Minibinder design against a Rhodobacterales CVNH domain-containing protein

Target sequence: MKTILALGFVAAATAASADGYGFRTPSGNIYCNGSVEADEILCSIVERSGPPAAPDSGACPAVWGHHVRLDRNGPAQIICGPPPRKSSYSDVADYGVSARFGQIACRSEKTGLQCENPAGHGFLLSRAAQRIW

Starting binder sequence: MKKKVGVMEITVPMKKTKDAKKEAEEIKKKLLKRAKKRNKGKDVTIKIDIKIEDTGNGNVNVIFKIIRRKKQ

Predicted structure:
């Protein structure tokens, strides 16, 4: 008996918070869900080049390098998740716009979307480069 | 752990023109409508404050403070 069911559903478990504030960059290539209540942001990038910002340990049965999570305290983390699709979120973070979701601060620029927490950790997402710290 | 008050801030740079206040109010209306729809049926209040700060380079920063408070 194969356990095919567990492979398809567990790997796709990264979901946007219903309580969060969803937004996208102008092209929709990068989209996020920021939660003030959880002090957390989850962002995704559709089209990207270069290696993932962190290596896949080989455990991701879905897509690696396209999803990043940042909470109040810890380093940014690449998350295993479903193939991303360009976002239909109606809220657009035009270049130069910034926002705070609790203690997490994000800024949208032509060079990419950057978010940081108060512990000095963060990430940058752009088509050309993806970095975490 | 759930907070009783949730605050989100959005900062939008704009040209320093006579229309900046009007544009800020239009954005506030959209943000408020979306916040109320997102919280429909919940026992919360939504308030949006606008602050406009001159950045000194021909632009202003329009700061929207979106405050969600649980009713007790």
């Amino acid at each position: 008996m194969k356990t095919i069911l567990a492979l398809g559903f567990v790997a796709a478990a990264t979901a946007a918070s219903a309580d969060g504030y969803g937004f996208r960059t102008p092209s929709g290539n990068i989209y996020c869900n920021g939660s003030v209540e959880a002090d957390e942001i989850l962002c995704s990038i559709v089209e990207r080049s270069g290696p993932p910002a962190a290596p896949d340990s080989g455990a991701c049965p879905a897509v690696w390098g396209h999803h990043v999570r940042l909470d109040r305290n810890g380093p940014a983390q690449i998350i295993c998740g479903p193939p991303p699709r360009k976002s239909s979120y109606s809220d657009v973070a035009d270049y130069g716009v910034s926002a705070r979701f609790g203690q997490i601060a994000c800024r949208s620029e032509k060079t990419g979307l950057q978010c940081e927490n108060p512990a000095g950790h963060g990430f940058l997402l752009s088509r050309a480069a993806q970095r975490i710290w | 752990m759930k907070k009783k008050v949730g605050v989100m801030e959005i900062t939008v740079p704009m040209k320093k023109t006579k229309d900046a206040k009007k544009e800020a109010e239009e954005i506030k209306k959209k943000l408020l409508k979306r916040a109320k729809k997102r919280n429909k049926g919940k026992d919360v209040t939504i308030k949006i404050d606008i602050k406009i700060e001159d950045t000194g380079n021909g632009n202003v920063n329009v700061i929207f403070k979106i405050i969600r408070r649980k009713k007790q």

All structures and binding outcomes described here are computed predictions, not measurements.

Candidate 1. With M8→L/I50→L/N59→K installed, the binder is predicted to be far superior to the starting design. In the binder's first strand, L8 rests against target Y21 and F101, as M8 did. Binder positions 50 and 59, in the second and third strands, make no lasting contact with the target before or after. Leucine may fit the aromatic patch better than flexible methionine, but the contacts do not explain the gain. All three substitutions enter the baseline.

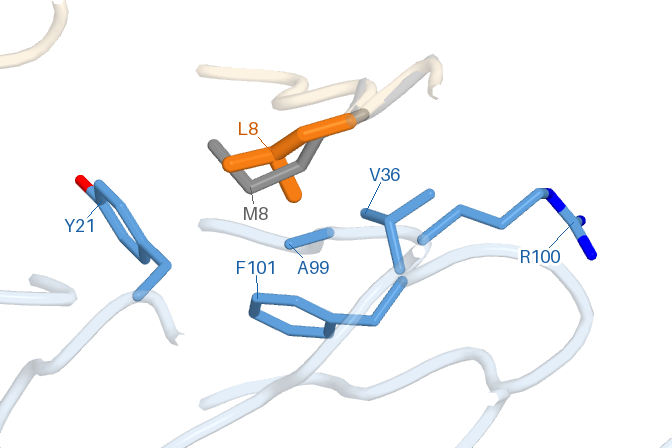
M8→L beside target Y21, V36 and F101, with the old side chain gray, the new one orange and target residues blue. The close-ups each come from a single predicted structure, whose polar contacts are dashed; the text goes by what most predictions agree on, which may be fewer bonds.

Candidate 2. The K3→Q/E9→D/P13→I variant looks like a much worse binder than the baseline in the prediction. No reliable complex emerges. In the baseline, the binder's loop residue K3 forms a salt bridge with target D39 and hydrogen-bonds to the target V36 backbone. Binder E9 pairs backbones with target R100, and binder P13 lies against target G96 and V97. Glutamine removes a charge and aspartate shortens a side chain, but their effects cannot be separated from the loss of proline. The baseline stays.

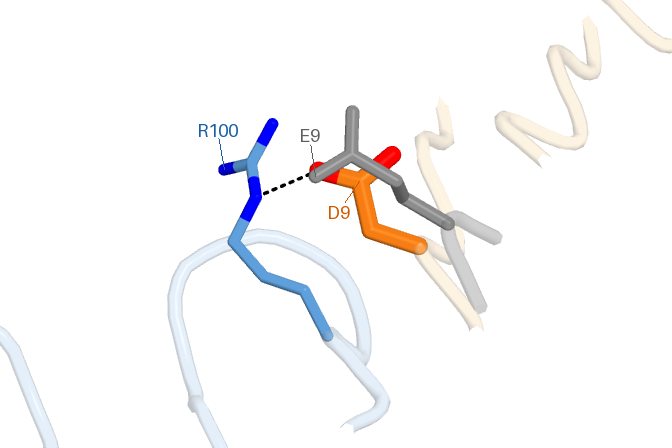
E9→D beside target R100.

Candidate 3. Following R68→E/K70→Y, the binder is expected to bind more strongly. Both old side chains, in the binder's third strand, formed salt bridges with target E37. Now E68 hydrogen-bonds to target Y21 and nestles against it and target V36, while Y70 lies against target E37 and hydrogen-bonds to its backbone. Binder V7 also gains backbone pairing with target G102. A closer fit seems to outweigh the lost charge pairs, and both substitutions are carried forward.

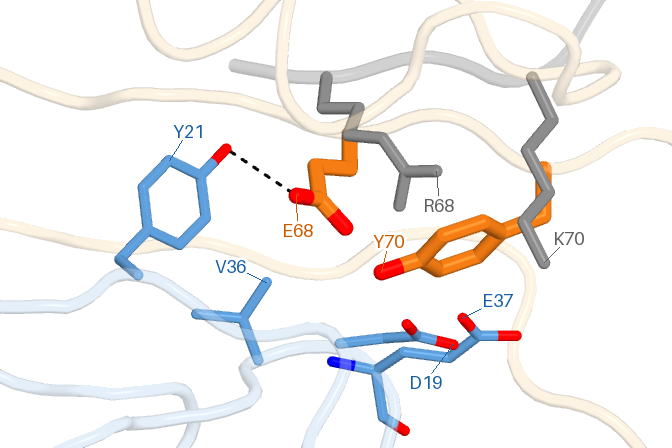
R68→E/K70→Y with target D19, Y21, V36 and E37.

Candidate 4. Built from the new baseline, the K3→E/E68→K variant is predicted to be the weaker binder by a wide margin. Binder E3 loses the lysine's contacts with target V36, E37 and D39, plausibly because that acidic stretch repels it. Binder K68 gives up the hydrogen bond to target Y21 and only grazes target D19 and E37. Neither charge reversal is kept.

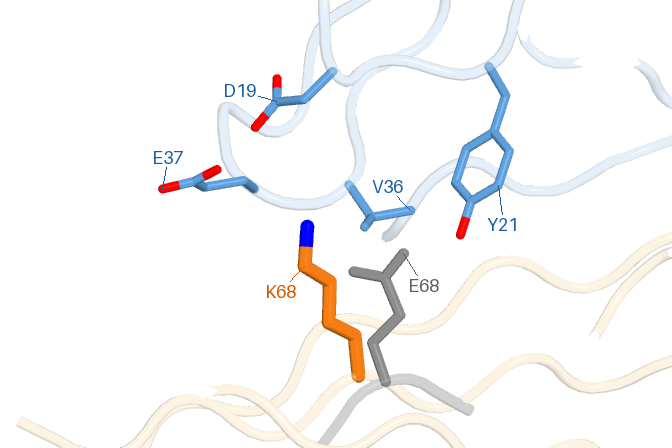
E68→K with target D19, Y21, V36 and E37.

Candidate 5. The prediction for L8→I/T11→Y/R34→N is a much worse binder. Binder I8 still meets target Y21 and F101 and adds target V36. Binder Y11 keeps the backbone pairing with target S98 and spreads over target S98 through R100. In the binder's helix, N34 hydrogen-bonds to target S90 and D91 but cannot form the arginine's salt bridge. Binder A35 also loses touch with target Y21. The added contacts apparently do not make up for such losses, and the baseline stands.

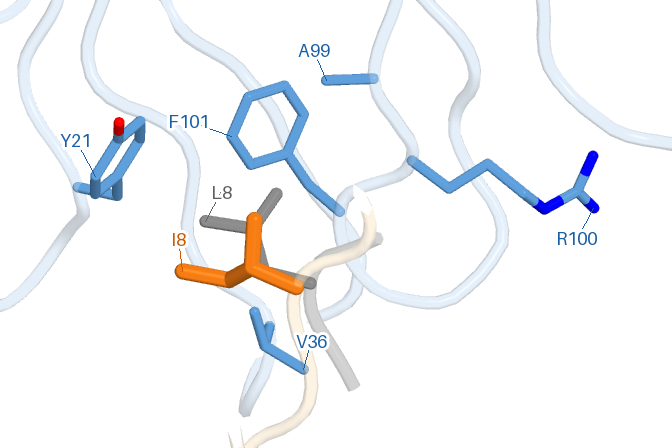
L8→I with target Y21, V36 and F101.

Candidate 6. Once E9→F/T11→V/R38→T is made, the binder is expected to grip the target far more loosely, and it has no dependable placement. Baseline E9 and T11 pair backbones with target R100 and S98, while R38 in the binder's helix lies over target G20 and Y21 and hydrogen-bonds to the G20 backbone. Threonine is probably too short to do the same, though the two hydrophobic strand substitutions could also be responsible. The candidate is dropped.

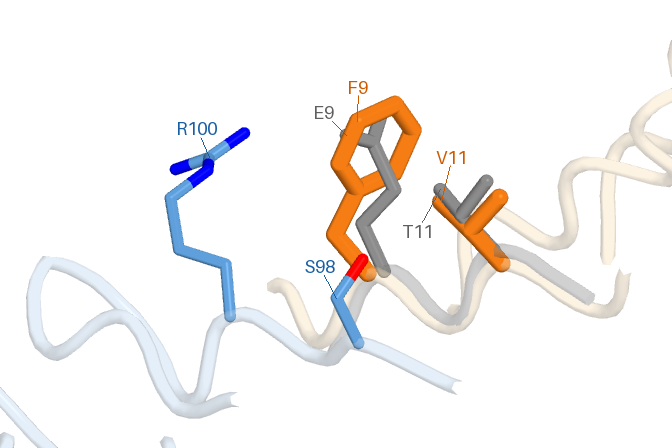
E9→F/T11→V beside target S98 and R100, with the variant laid onto the earlier design's pose.

Candidate 7. With L8→F/A35→F installed, the binder is predicted to be far inferior. The complex cannot be modelled with confidence. In the baseline, L8 in the strand and A35 in the helix both touch target Y21, so two added phenyl rings may overcrowd the space around it. Neither is retained.

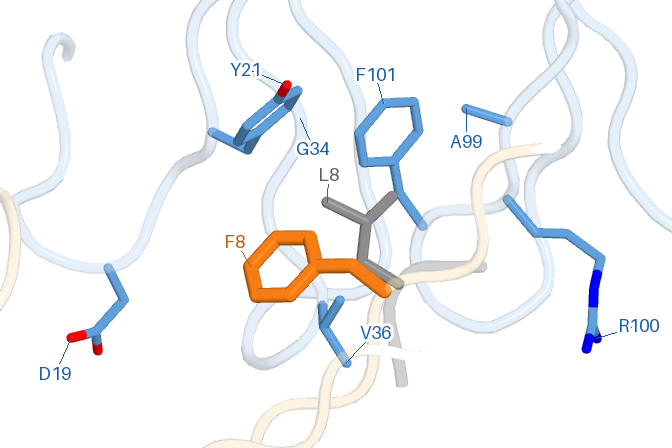
L8→F with target Y21, V36 and F101.

Candidate 8. The K3→D/L8→I/R34→L variant looks like a worse binder than the baseline, as modelled. Binder D3 no longer engages the target, echoing glutamate at that position. Binder I8 again touches target Y21, V36 and F101. Binder L34 turns to target Y21 and abandons the polar contacts with target S90 and D91. A new salt bridge between binder K42 and target E37 does not appear to compensate, and the baseline is unchanged.

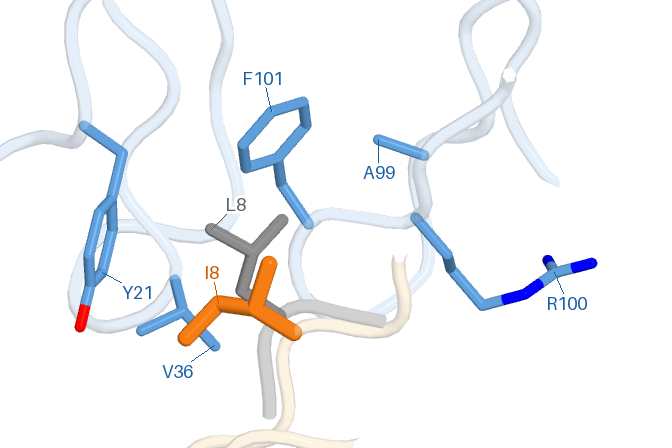
L8→I with target Y21, V36 and F101.

Candidate 9. Following L8→E/R38→K, predicted binding is much weaker, and no trustworthy arrangement of the two chains is found. Glutamate puts a charge where binder L8 met the rings of target Y21 and F101, which is likely costly. Lysine keeps the charge of binder R38 but lacks the flat guanidinium group that may suit target G20 and Y21. The pair is set aside.

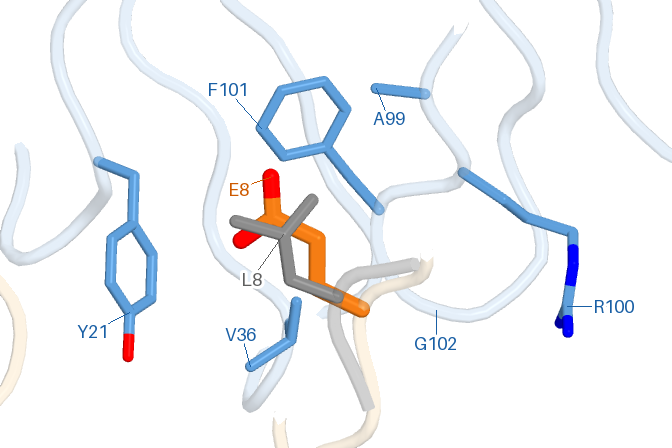
L8→E near target Y21, V36 and F101, with the variant laid onto the earlier design's pose.

Candidate 10. The L8→E/R38→M variant, made from the same baseline, is computed to be by far the weaker binder. Binder E8 touches target V36 and F101 but loses target Y21. Binder M38 stays against target Y21 without the hydrogen bond to the target G20 backbone, and binder R34 loses its hydrogen bond to target S90. Two large losses with E8 suggest that this site prefers a nonpolar side chain, although position 38 changes in both. The baseline holds.

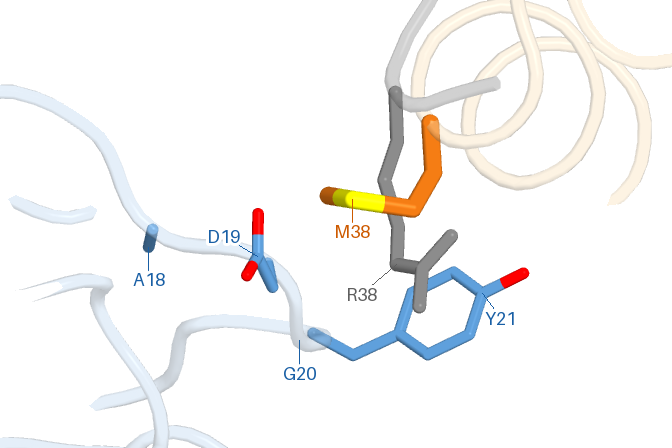
R38→M with target D19, G20 and Y21.

Candidate 11. The prediction for K3→E/E68→R/Y70→K is a worse binder. Binder positions 68 and 70 return to their starting residues, with R68 forming a salt bridge to target E37 and K70 to target D19. The contacts of binder E68 with target Y21 and V36 disappear, and binder E3 again finds no stable partner. As in candidate 3, salt bridges from this strand seem less useful than the fit around target Y21, though E3 confounds the comparison. Nothing is carried forward.

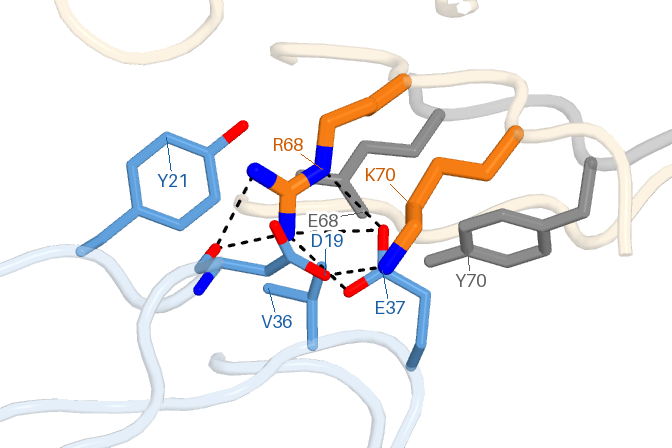
E68→R/Y70→K with target D19, Y21, V36 and E37.

Candidate 12. Once K42→Q/E68→Q is made, the binder is predicted to hold the target more loosely than the baseline does. In the loop after the binder's helix, Q42 loses the salt bridge to target D19 and just brushes target A18. Binder Q68 loses the hydrogen bond to target Y21 and only skims target V36. Glutamine is close to glutamate in size, so the carboxylate may matter as the stronger acceptor for a tyrosine hydroxyl. Both charged residues stay.

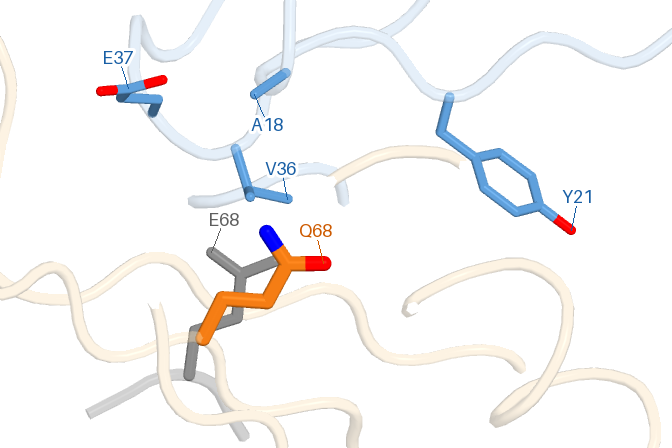
E68→Q with target Y21, V36 and E37.

Candidate 13. With R34→Y/R38→Y installed, the binder is predicted to be superior. The old arginines reached target S90 and D91 from position 34, and target G20 and Y21 from position 38. Now binder Y34 lies against target Y21 and D91 and hydrogen-bonds to the target G22 backbone. Binder Y38 covers target Y21, G22 and Y89 and hydrogen-bonds to target D91. Binder K37 takes over the salt bridge with target D91, and binder N39 gains a hydrogen bond to target Y21. Tyrosine probably suits this surface by offering both a broad ring and a hydroxyl. The pair joins the baseline.

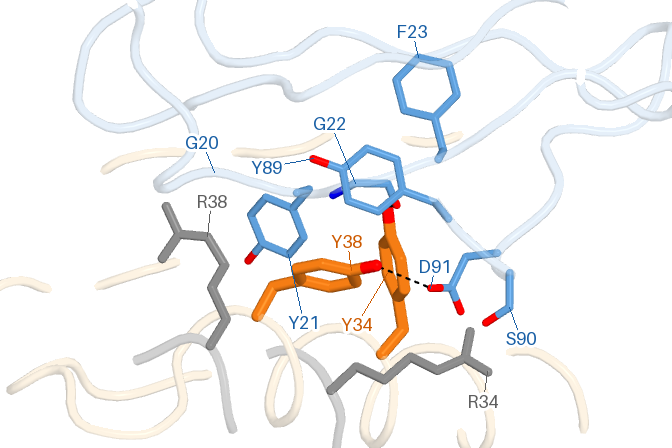
R34→Y/R38→Y with target Y21, G22, Y89 and D91.

Candidate 14. The L8→I/A35→L variant looks, by prediction, like a much worse binder than this baseline. Binder I8 touches target V36 and F101 but not Y21, and binder L35 loses even the alanine's faint contact with that tyrosine. The salt bridge from binder K37 to target D91 also goes. Every candidate with I8 has fared worse, hinting that branching next to the backbone fits poorly here, but I8 never appears alone. The candidate is discarded.

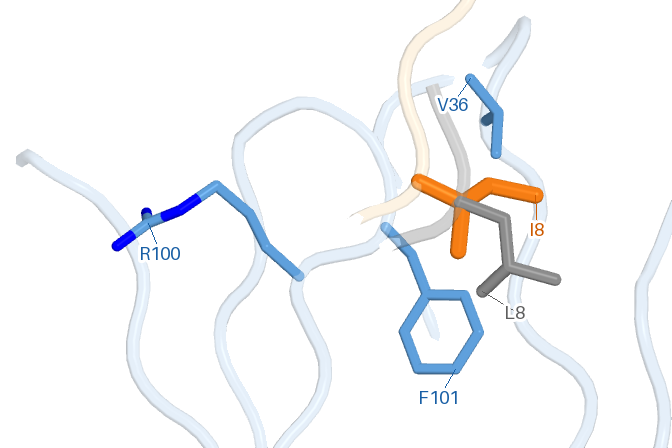
L8→I with target V36, R100 and F101, with the old binder laid onto the new pose.

Candidate 15. Following K42→P/E68→I, the binder is expected to bind more weakly. Binder P42 loses the lysine's salt bridge and backbone hydrogen bond to target D19. Binder I68 cannot hydrogen-bond through its side chain and scarcely reaches target Y21, while binder Y38 loses its hold on target Y89 and D91. As in candidate 12, the polar contacts of positions 42 and 68 seem to matter, with their shares unresolved. The baseline is retained.

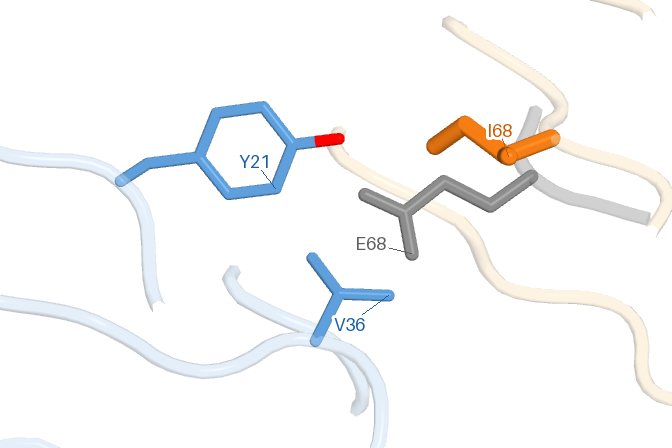
E68→I with target Y21 and V36.

Candidate 16. Built from that baseline, the K3→R/V7→H variant is predicted to be neither stronger nor weaker. Binder R3 preserves the salt bridge to target D39 and the hydrogen bond to the target V36 backbone, though not the contacts with target E37. Binder H7 pairs with target G102 through the backbone, just as valine did. Either positive residue appears adequate at position 3. The baseline keeps K3 and V7.

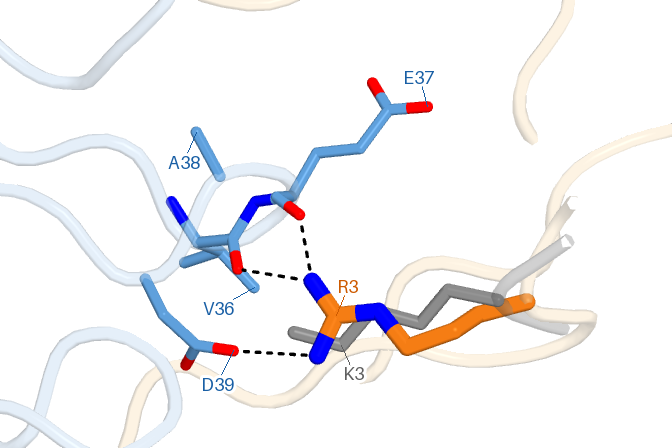
K3→R with target V36, E37 and D39.

Candidate 17. The prediction for A35→V/I66→V/Y70→L is a roughly neutral change. Binder V35 sits more fully against target Y21, binder V66 remains at that residue's fringe, and binder L70 loses contact with target E37. Binder K42 gains a salt bridge to target E37, while binder E68 comes unfavorably close to the same acid. Small gains and losses may cancel, and the baseline stays.

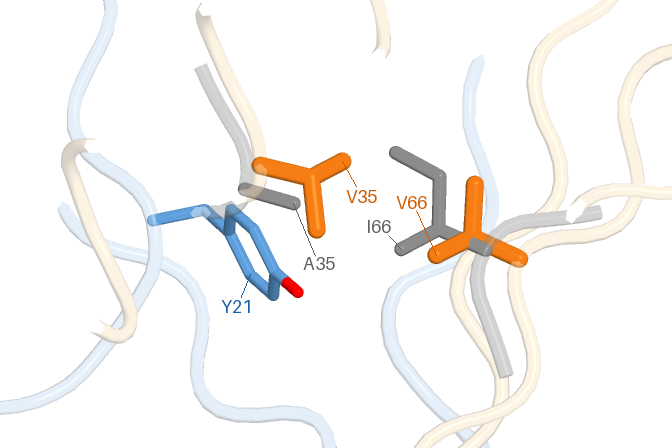
A35→V/I66→V beside target Y21.

The best design is candidate 13, which carries M8→L/R34→Y/R38→Y/I50→L/N59→K/R68→E/K70→Y. It is predicted to bind far better than the starting design, with a confidently modelled interface.

Final binder sequence: MKKKVGVLEITVPMKKTKDAKKEAEEIKKKLLKYAKKYNKGKDVTIKIDLKIEDTGNGKVNVIFKIIERYKQ

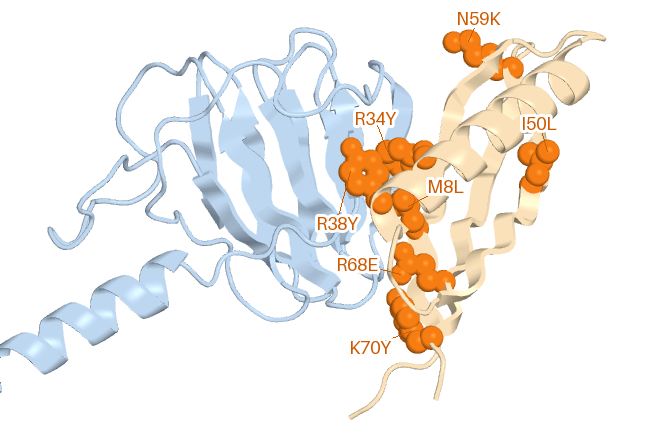
The whole final complex, with the target pale blue, the binder pale orange and side chains that differ from the start as orange spheres.

The predictions favor a binder that pairs a strand with the target and surrounds target Y21. Binder positions 7, 9 and 11 make backbone hydrogen bonds to target G102, R100 and S98, with binder E9 adding a salt bridge to R100. Leucine is favored at binder position 8, against target Y21 and F101. Tyrosines at binder positions 34 and 38 span target Y21, G22, Y89 and D91, and glutamate at binder position 68 hydrogen-bonds to target Y21. Around this center, positive binder side chains meet the target's acids: lysine or arginine at 3 for D39, lysine at 37 for D91 and lysine at 42 for D19. Binder positions 7, 66 and 70 seem more tolerant.

The predictions disfavor losing the positive charge at binder position 3 or 42, placing isoleucine, phenylalanine or glutamate at 8, going larger than valine at 35, and replacing glutamate at 68. These preferences are inferences, since every candidate changes several residues together.